This site, on a prevent-host-death family protein from Thiotrichaceae, asks a binder to cover hydrophobic side chains interspersed with acidic and polar ones. Burying the former is favorable, but the latter need water or a hydrogen-bonding partner.

Target sequence: MQAFSIRDLREKSGELSRESEAGNPSLITRRGKPLMMTVPFTQHLVENGIHVALAEQLYCEGHVTLGRAAKIADMSYAEFAEYLSALNIAVVDYPPEELEDELNVLAQ

Starting 85-residue minibinder: HRAQIRLVESLLKEAATLMRQVMRATTDQEVIKDLGGRVLTRKKLFDAFLADPGLSDQEEKEALDVLEREVRKAIDALEAFLASQ

The two are predicted to dock like this:
């Protein structure tokens, strides 16, 4: 998640816009401290609501644990794990050789 | 919960073995991405579960029940593909 200062909103709005178009939230800071966050306005947000969309994004970027993400989404841990399973997030762009290596480690 | 954790680990190893068989049976990249994604998504979720220190005993039980069910679904999909070859 990329951080922007309050001053950056005026001078780096193009970068902020590109992050949002890429589906990434941004952190807005003031005097080096977190102030607010952006959440991209996507079809995913419309369909699932801001809490689920934010929870999923923060979890996938490694900012929160799965349990904390579930609480942000207002779901039980089990409900959130099942939701993520249905999305099949894990292997979007693995080359075949990387997939086989990961499977070999798993099978050990 | 320890017995169920070992069961899910065992099921994930079985799923990985089956996925390697799928990769030997086909070069169709959409099939490989779909079935491989099911296995690795569930592995990632299991690892995240193991790494999460904040779960109550009840939350752990419910999460493990879901993880076991989801891994078994992935195994079923892998076996169905292999049976169709």
């Amino acid at each position: 998640m990329q951080a922007f200062s309050i001053r950056d909103l005026r001078e780096k709005s193009g970068e902020l816009s590109r992050e949002s178009e890429a589906g990434n939230p941004s952190l807005i800071t003031r005097r080096g401290k977190p102030l607010m966050m952006t959440v991209p306005f996507t079809q995913h947000l419309v369909e699932n609501g801001i809490h689920v969309a934010l929870a999923e994004q923060l979890y996938c970027e490694g900012h929160v644990t799965l349990g904390r993400a579930a609480k942000i989404a207002d779901m039980s841990y089990a409900e959130f794990a099942e939701y993520l399973s249905a999305l099949n997030i894990a292997v979007v762009d693995y080359p075949p050789e990387e997939l086989e290596d990961e499977l070999n480690v798993l099978a050990q | 919960h320890r017995a169920q954790i070992r069961l899910v680990e065992s099921l994930l190893k079985e799923a990985a073995t089956l996925m390697r068989q799928v990769m030997r049976a086909t070069t169709d990249q959409e099939v490989i991405k779909d079935l491989g994604g099911r296995v690795l998504t569930r592995k990632k979720l299991f690892d995240a579960f193991l790494a999460d220190p904040g779960l109550s005993d009840q939350e752990e039980k419910e999460a493990l029940d879901v993880l076991e069910r989801e891994v078994r679904k992935a195994i079923d999909a892998l076996e169905a593909f292999l049976a169709s070859q």

All structures and binding outcomes here were computed, not measured.

At the start, binder helix 1 lay against target Leu99, Leu103, Leu106 and Ala107. Helix 2 ran past target Tyr94 and Asn88 toward Leu66, while the following loop and helix 3 met target Tyr77, Glu82 and Ser85. Each round made substitutions in the current lead, initially this design, which was replaced only when a variant ranked higher.

## Round 1: positions 29 and 49

Gln29Tyr/Phe49Trp neither helped nor hurt predicted binding. On helix 2, Gln29 had grazed target Pro96, and tyrosine merely brushed target Val92, Asp93 and Tyr94. Tryptophan rested on target Tyr77 as phenylalanine had, so the extra aromatic surface apparently bought little.

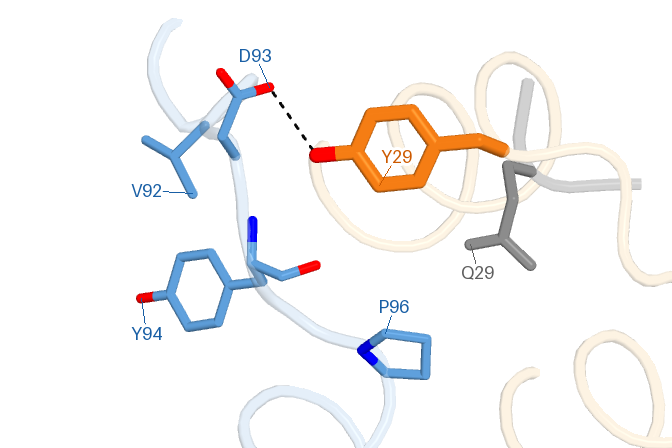
Gln29Tyr near target Val92, Asp93, Tyr94 and Pro96, with the old side chain gray, the new one orange and target residues blue. Dashes in these pictures mark polar contacts in a single prediction; the text goes by what most predictions agree on, which may be fewer bonds.

## Round 2: positions 48 and 55

Modeling suggested that Ala48Val/Leu55Val loosened binding. Binder Ala48 had sat against target Tyr59 and Leu66, and loop residue Leu55 against target Tyr77. The variant could not be placed reliably, so crowding at 48 and lost reach at 55 remain conjectures.

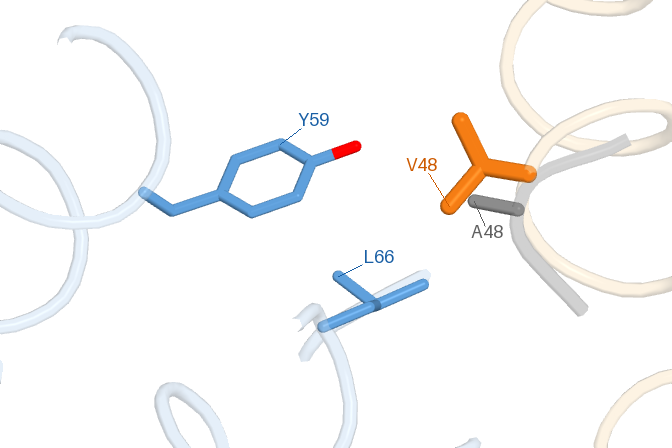
Ala48Val beside target Tyr59 and Leu66.

## Round 3: positions 42 and 43

Arg42Ile/Lys43Met was a weaker predicted binder than the current lead. On helix 2, Arg42 had hydrogen-bonded to target Asn88, and Lys43 had leaned on target Leu106. An isoleucine side chain cannot make that bond, but without a trustworthy complex, neither substitution could be singled out.

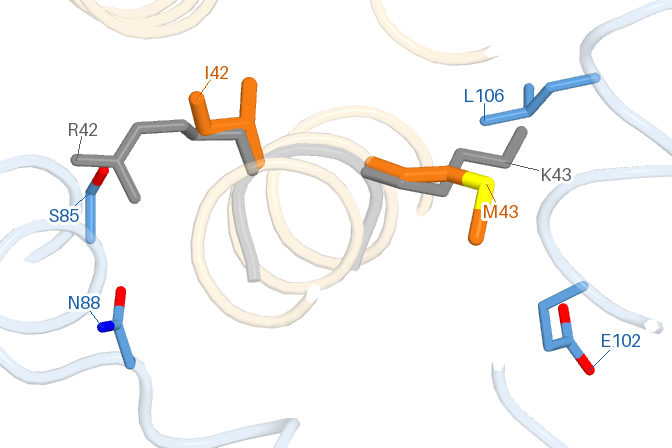
Arg42Ile/Lys43Met with target Ser85, Asn88, Glu102 and Leu106.

## Round 4: positions 23 and 45

In Met23Leu/Leu45Met, the computed interaction was weakened. Binder Met23 had touched target Leu99, while binder Leu45 nestled among target Leu66, Leu84 and Ser85. No dependable arrangement emerged. Both exchanges conserved hydrophobicity, suggesting that shape mattered at one or both positions.

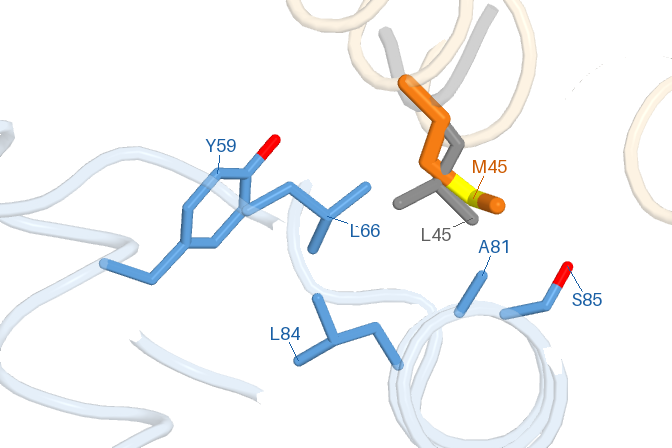
Leu45Met among target Tyr59, Leu66, Ala81, Leu84 and Ser85.

## Round 5: positions 41 and 63

Thr41Phe/Ala63Phe hurt predicted binding. Thr41 on helix 2 had contacted target Asn88, and Ala63 on helix 3 had met target Tyr77. Phenyl rings may have overfilled these spaces, although the model was too uncertain to show it.

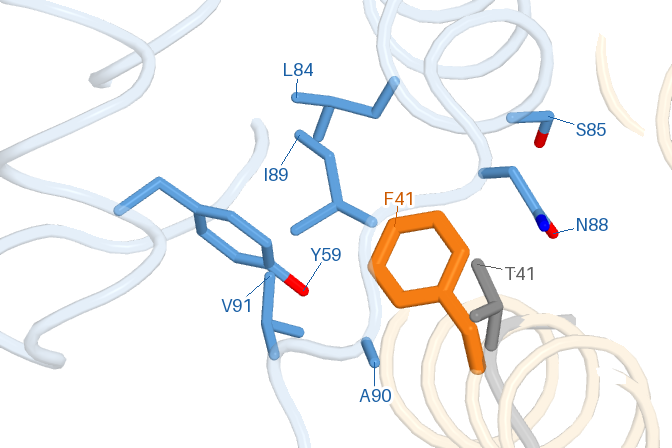
Thr41Phe near target Leu84, Ser85, Asn88, Ile89 and Ala90.

## Round 6: positions 40 and 45

The calculation suggested that Leu40Asn/Leu45Trp loosened binding. Binder Leu40 had covered target Tyr94, Leu99 and Glu102, and asparagine offered less hydrophobic surface. Tryptophan may also have been too large for the space beside target Leu66 and Leu84. The variant's placement was unresolved, leaving both explanations open.

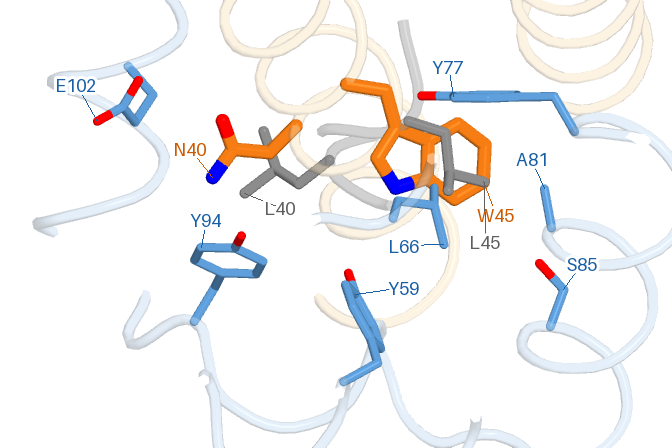
Leu40Asn/Leu45Trp with target Tyr59, Leu66, Tyr77, Ser85, Tyr94 and Glu102.

## Round 7: positions 20 and 70

Arg20Leu/Glu70Asp was predicted to bind about as well as the current lead. On helix 1, Arg20 had touched target Leu103 and hydrogen-bonded to Asn104; leucine lay against both and target Glu100. On helix 3, Glu70 had contacted target Ser85 near the like-charged Glu82, whereas the shorter aspartate held no lasting contact. Binder Thr41 gained target Ser85, and binder Leu45 lost target Leu66.

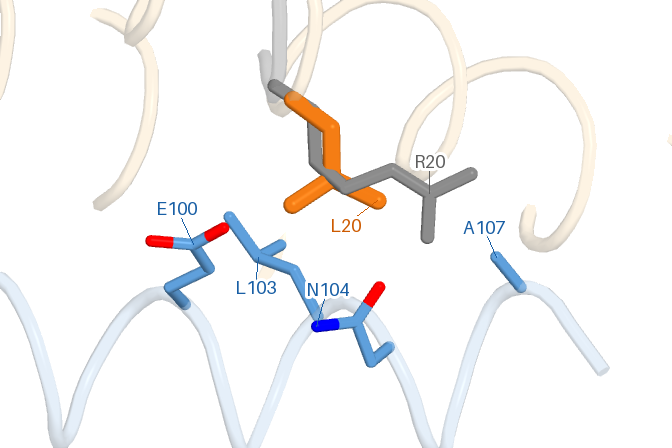
Arg20Leu beside target Glu100, Leu103, Asn104 and Ala107.

## Round 8: position 20

With Arg20Leu alone, the predicted interaction was strengthened, and this variant became the current lead. Leucine gave up the hydrogen bond but packed against target Leu103 and Asn104, apparently suiting this leucine-rich helix better. By comparison, Glu70Asp seems to have canceled that benefit in the previous round.

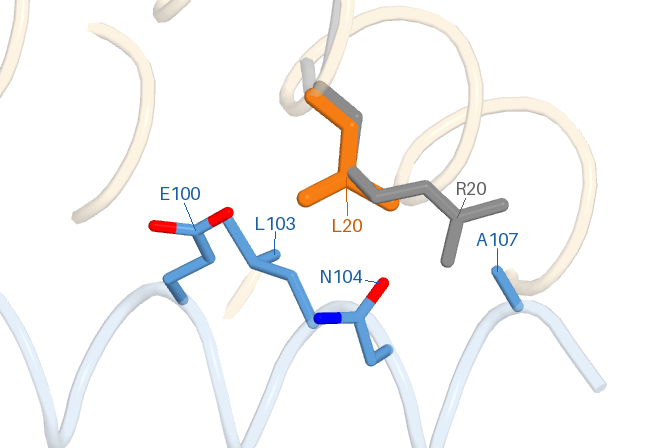
Arg20Leu facing target Glu100, Leu103, Asn104 and Ala107.

## Round 9: positions 17 and 40

Thr17Leu/Leu40Met helped predicted binding, and both were carried forward. On helix 1, Leu17 settled against target Ala107, which threonine had only skimmed. Binder Met40 kept leucine's contacts with target Tyr94 and Leu99. Nearby, binder Thr41 gained a hydrogen bond to the target's Ala90 backbone and binder Lys44 a salt bridge to target Asp93, though binder Arg38 stopped packing against target Asn88. Either substitution could have supplied the gain.

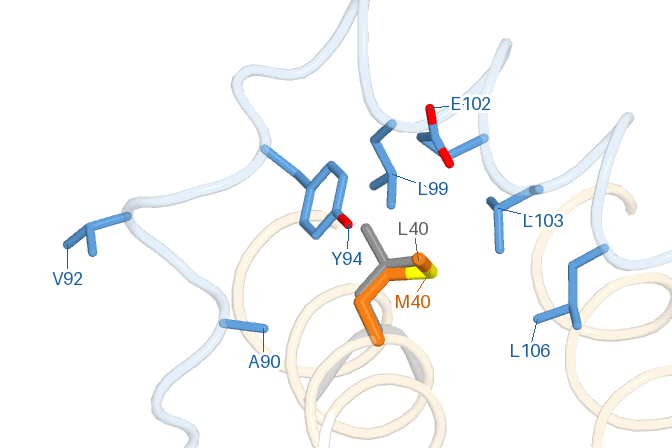
Leu40Met among target Ala90, Tyr94, Leu99, Glu102, Leu103 and Leu106.

## Round 10: positions 17 and 70

Modeling suggested that Leu17Ile/Glu70Lys greatly loosened binding. Isoleucine still met target Ala107, and lysine turned the like-charge encounter with target Glu82 into a salt bridge. However, it left target Ser85, and binder Asp34 and Arg38 lost hydrogen bonds to target Asn88. Those losses may have outweighed the charge pairing.

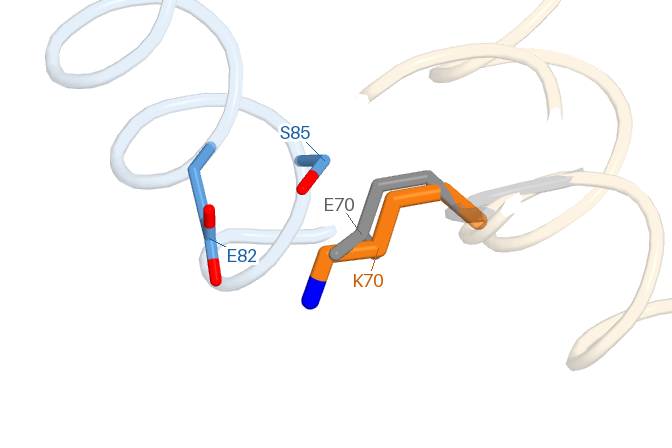
Glu70Lys beside target Glu82 and Ser85.

## Round 11: positions 17 and 62

Leu17Ser/Glu62Arg was a weaker predicted binder than the current lead. Serine scarcely reached target Ala107, while position 62 on helix 3 stayed marginal to target Ala78. Lost leucine packing seems the likelier cause, despite new contacts from binder Phe49 and Asp52 to target Tyr77.

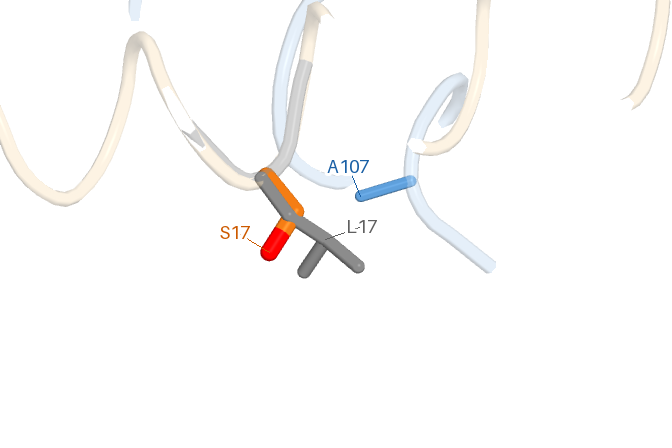
Leu17Ser opposite target Ala107.

## Round 12: positions 32 and 49

In Ile32Tyr/Phe49Ser, the computed interaction was weakened. Binder Ile32 had grazed target Leu99, whereas tyrosine rested on target Pro96. Serine touched and hydrogen-bonded to target Tyr77, but probably buried less of it than phenylalanine had. The salt bridge to target Asp93 and backbone bonds to target Asn88 also disappeared.

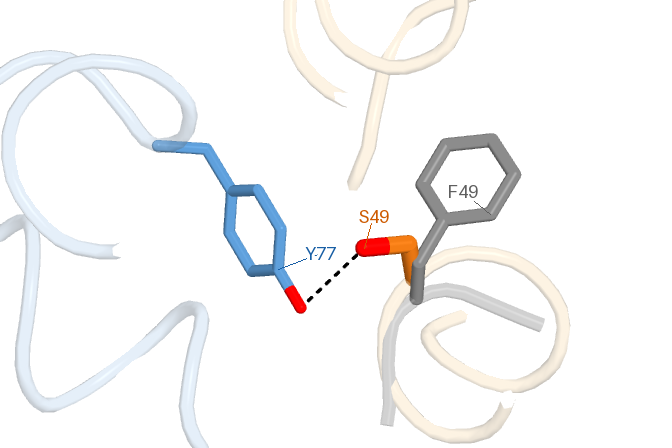
Phe49Ser beside target Tyr77.

## Round 13: positions 36 and 44

Gly36Ile/Lys44Met hurt predicted binding. On helix 2, isoleucine reached target Leu99 and Leu103 where glycine had offered almost nothing, and methionine traded the salt bridge with target Asp93 for packing against Ile89. Binder Leu20, Met23 and Asp34 each lost a contact, so either the missing charge or the added bulk could have been responsible.

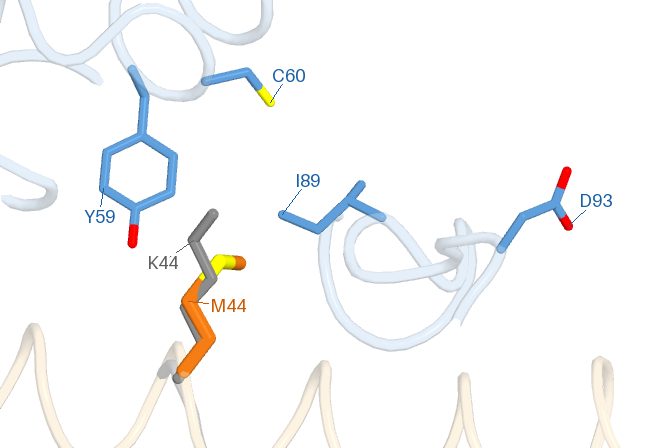
Lys44Met with target Tyr59, Cys60, Ile89 and Asp93.

## Round 14: positions 20 and 23

The modeled complex suggested that Leu20Phe/Met23Arg loosened binding. Phenylalanine retained leucine's partners, target Leu103 and Asn104. Arginine formed a salt bridge with target Glu100 but gave up methionine's contact with target Leu99, possibly a poor exchange. Binder Asp34 and Arg38 also lost their bonds to target Asn88.

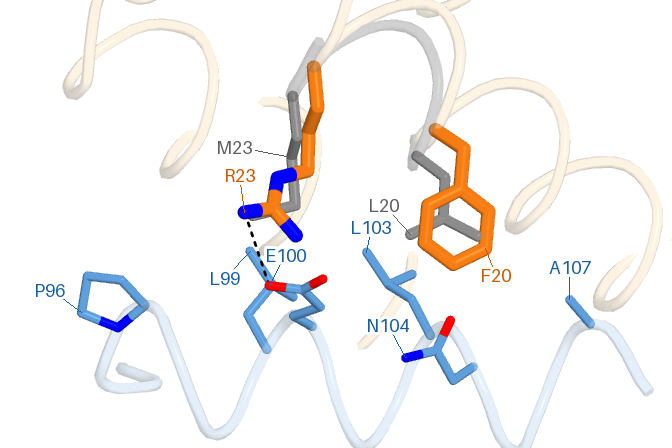
Leu20Phe/Met23Arg along target Leu99, Glu100, Leu103 and Asn104.

## Round 15: positions 27 and 70

Thr27Asp/Glu70Lys was a far weaker predicted binder. Loop position 27 made no persistent target contact with either side chain. Lysine touched target Glu82, now without a salt bridge, and again left Ser85, while hydrogen bonds to target Asn88 and Ile89 were lost. Two large drops sharing Glu70Lys implicated it, although it was never tried alone.

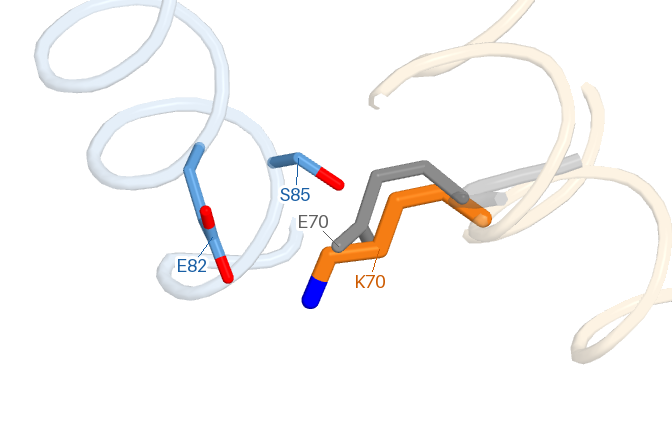
Glu70Lys near target Glu82 and Ser85.

## Round 16: position 43

With Lys43Gly, the computed interaction was weakened. Lysine had lain against target Leu106, presumably through its methylene groups, and glycine lost that contact. Contacts with target Asn104 and Asn88 also fell away, though others formed with Leu103 and Gln108. Glycine may additionally have made helix 2 less stable.

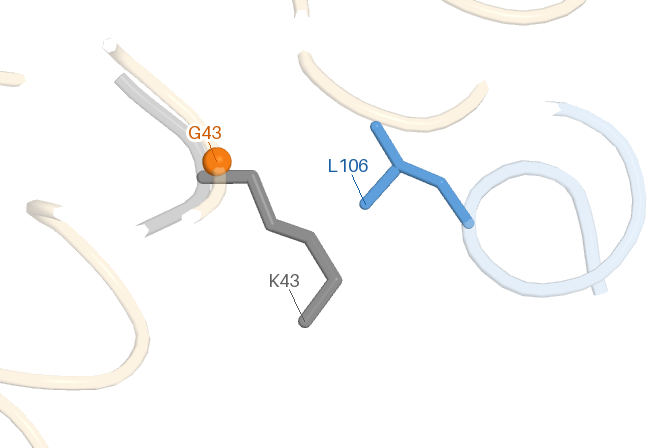
Lys43Gly opposite target Leu106.

## Round 17: positions 23 and 40

Met23Arg/Met40Leu hurt predicted binding severely. Arginine again paired with target Glu100 at the expense of Leu99, and bonds to target Asn88 were lost. Leucine kept target Tyr94 and Leu99 and added Glu102. The steeper fall than in round 14 hinted that position 40 preferred methionine, though its contacts did not explain why.

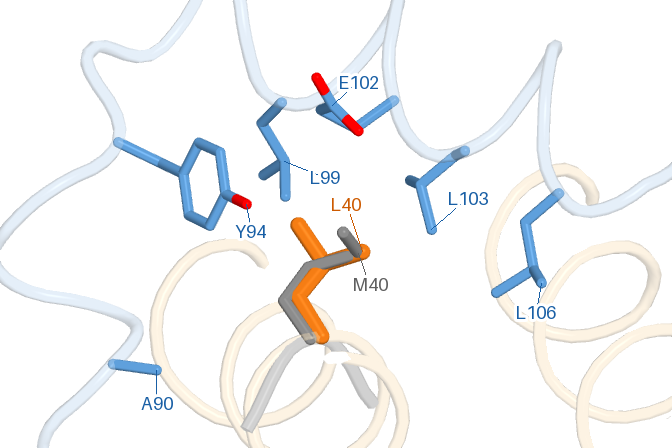
Met40Leu among target Ala90, Tyr94, Leu99, Glu102, Leu103 and Leu106.

## Round 18: position 42

Modeling suggested that Arg42Asn left binding essentially unchanged, and it was not kept. In the current lead, arginine touched target Ser85 and hydrogen-bonded to its backbone. Asparagine also bonded to that serine, so a smaller, neutral polar group apparently sufficed.

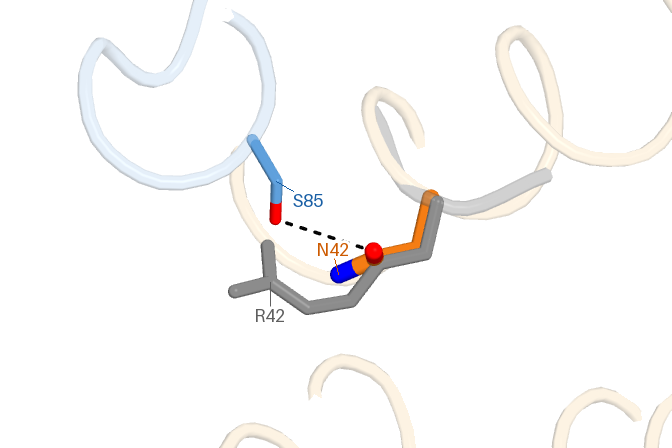
Arg42Asn beside target Ser85.

## Round 19: positions 52 and 70

Asp52Glu/Glu70Asn was a stronger predicted binder and became the current lead. In the binder's loop, the longer glutamate kept the hydrogen bond to the target's Gly67 backbone and also reached target Tyr77. Asparagine removed the like charge near target Glu82, stayed against Ser85 and hydrogen-bonded to both. The backbone of binder Phe49 gained a bond to target Tyr77, while binder Arg42 and Ala48 lost some packing. Both substitutions plausibly helped, but their contributions were not separated.

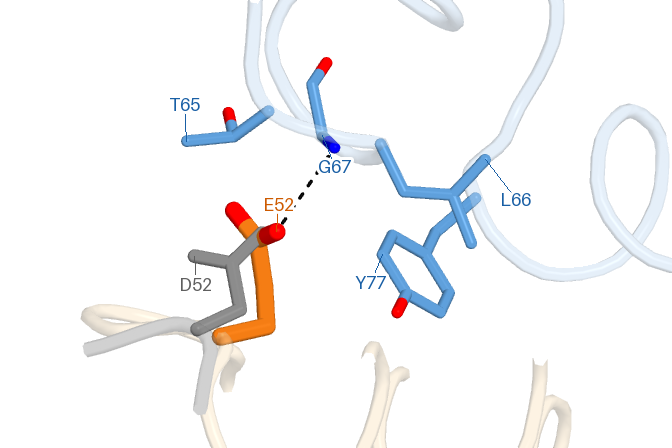
Asp52Glu with target Thr65, Leu66, Gly67 and Tyr77.

## The best design and what this target wants

The best design was the round 19 variant, carrying Thr17Leu/Arg20Leu/Leu40Met/Asp52Glu/Glu70Asn. It ranked far above the start in predicted binding, with a confidently modeled interface.

Final sequence: HRAQIRLVESLLKEAALLMLQVMRATTDQEVIKDLGGRVMTRKKLFDAFLAEPGLSDQEEKEALDVLERNVRKAIDALEAFLASQ

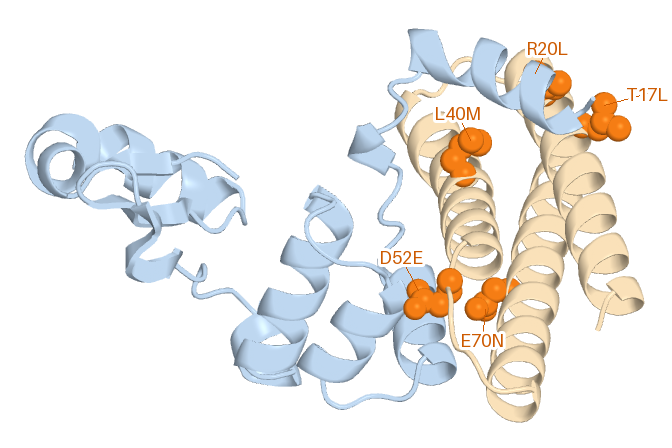
The whole final complex, with the target pale blue, the binder pale orange and side chains that differ from the start as orange spheres.

Along the target helix from Leu99 to Ala107, the predictions favor aliphatic side chains: leucine at binder positions 17 and 20, methionine at 23 and 40, and a long chain such as lysine at 43. Of these, positions 20 and 43 have the cleanest evidence, having been changed alone.

In the middle, they favor retaining the polar network from binder Asp34, Arg38 and Thr41 to target Asn88 through Ala90, along with binder Lys44 opposite target Asp93. Binder Leu45 and Ala48 cover target Leu66, while binder Phe49, Glu52, Leu55 and Ala63 surround target Tyr77. Facing target Glu82 and Ser85, binder position 70 appears best served by a neutral amide that bonds to both.

The predictions argue against lysine or aspartate at binder position 70 and glycine at 43. Less certainly, because the substitutions were paired, they disfavor arginine at 23, serine at 17 or 49, and added bulk at 41, 45, 48 or 63. Although the target is acidic here, variants that gained a salt bridge to its glutamates while giving up existing contacts all ranked lower.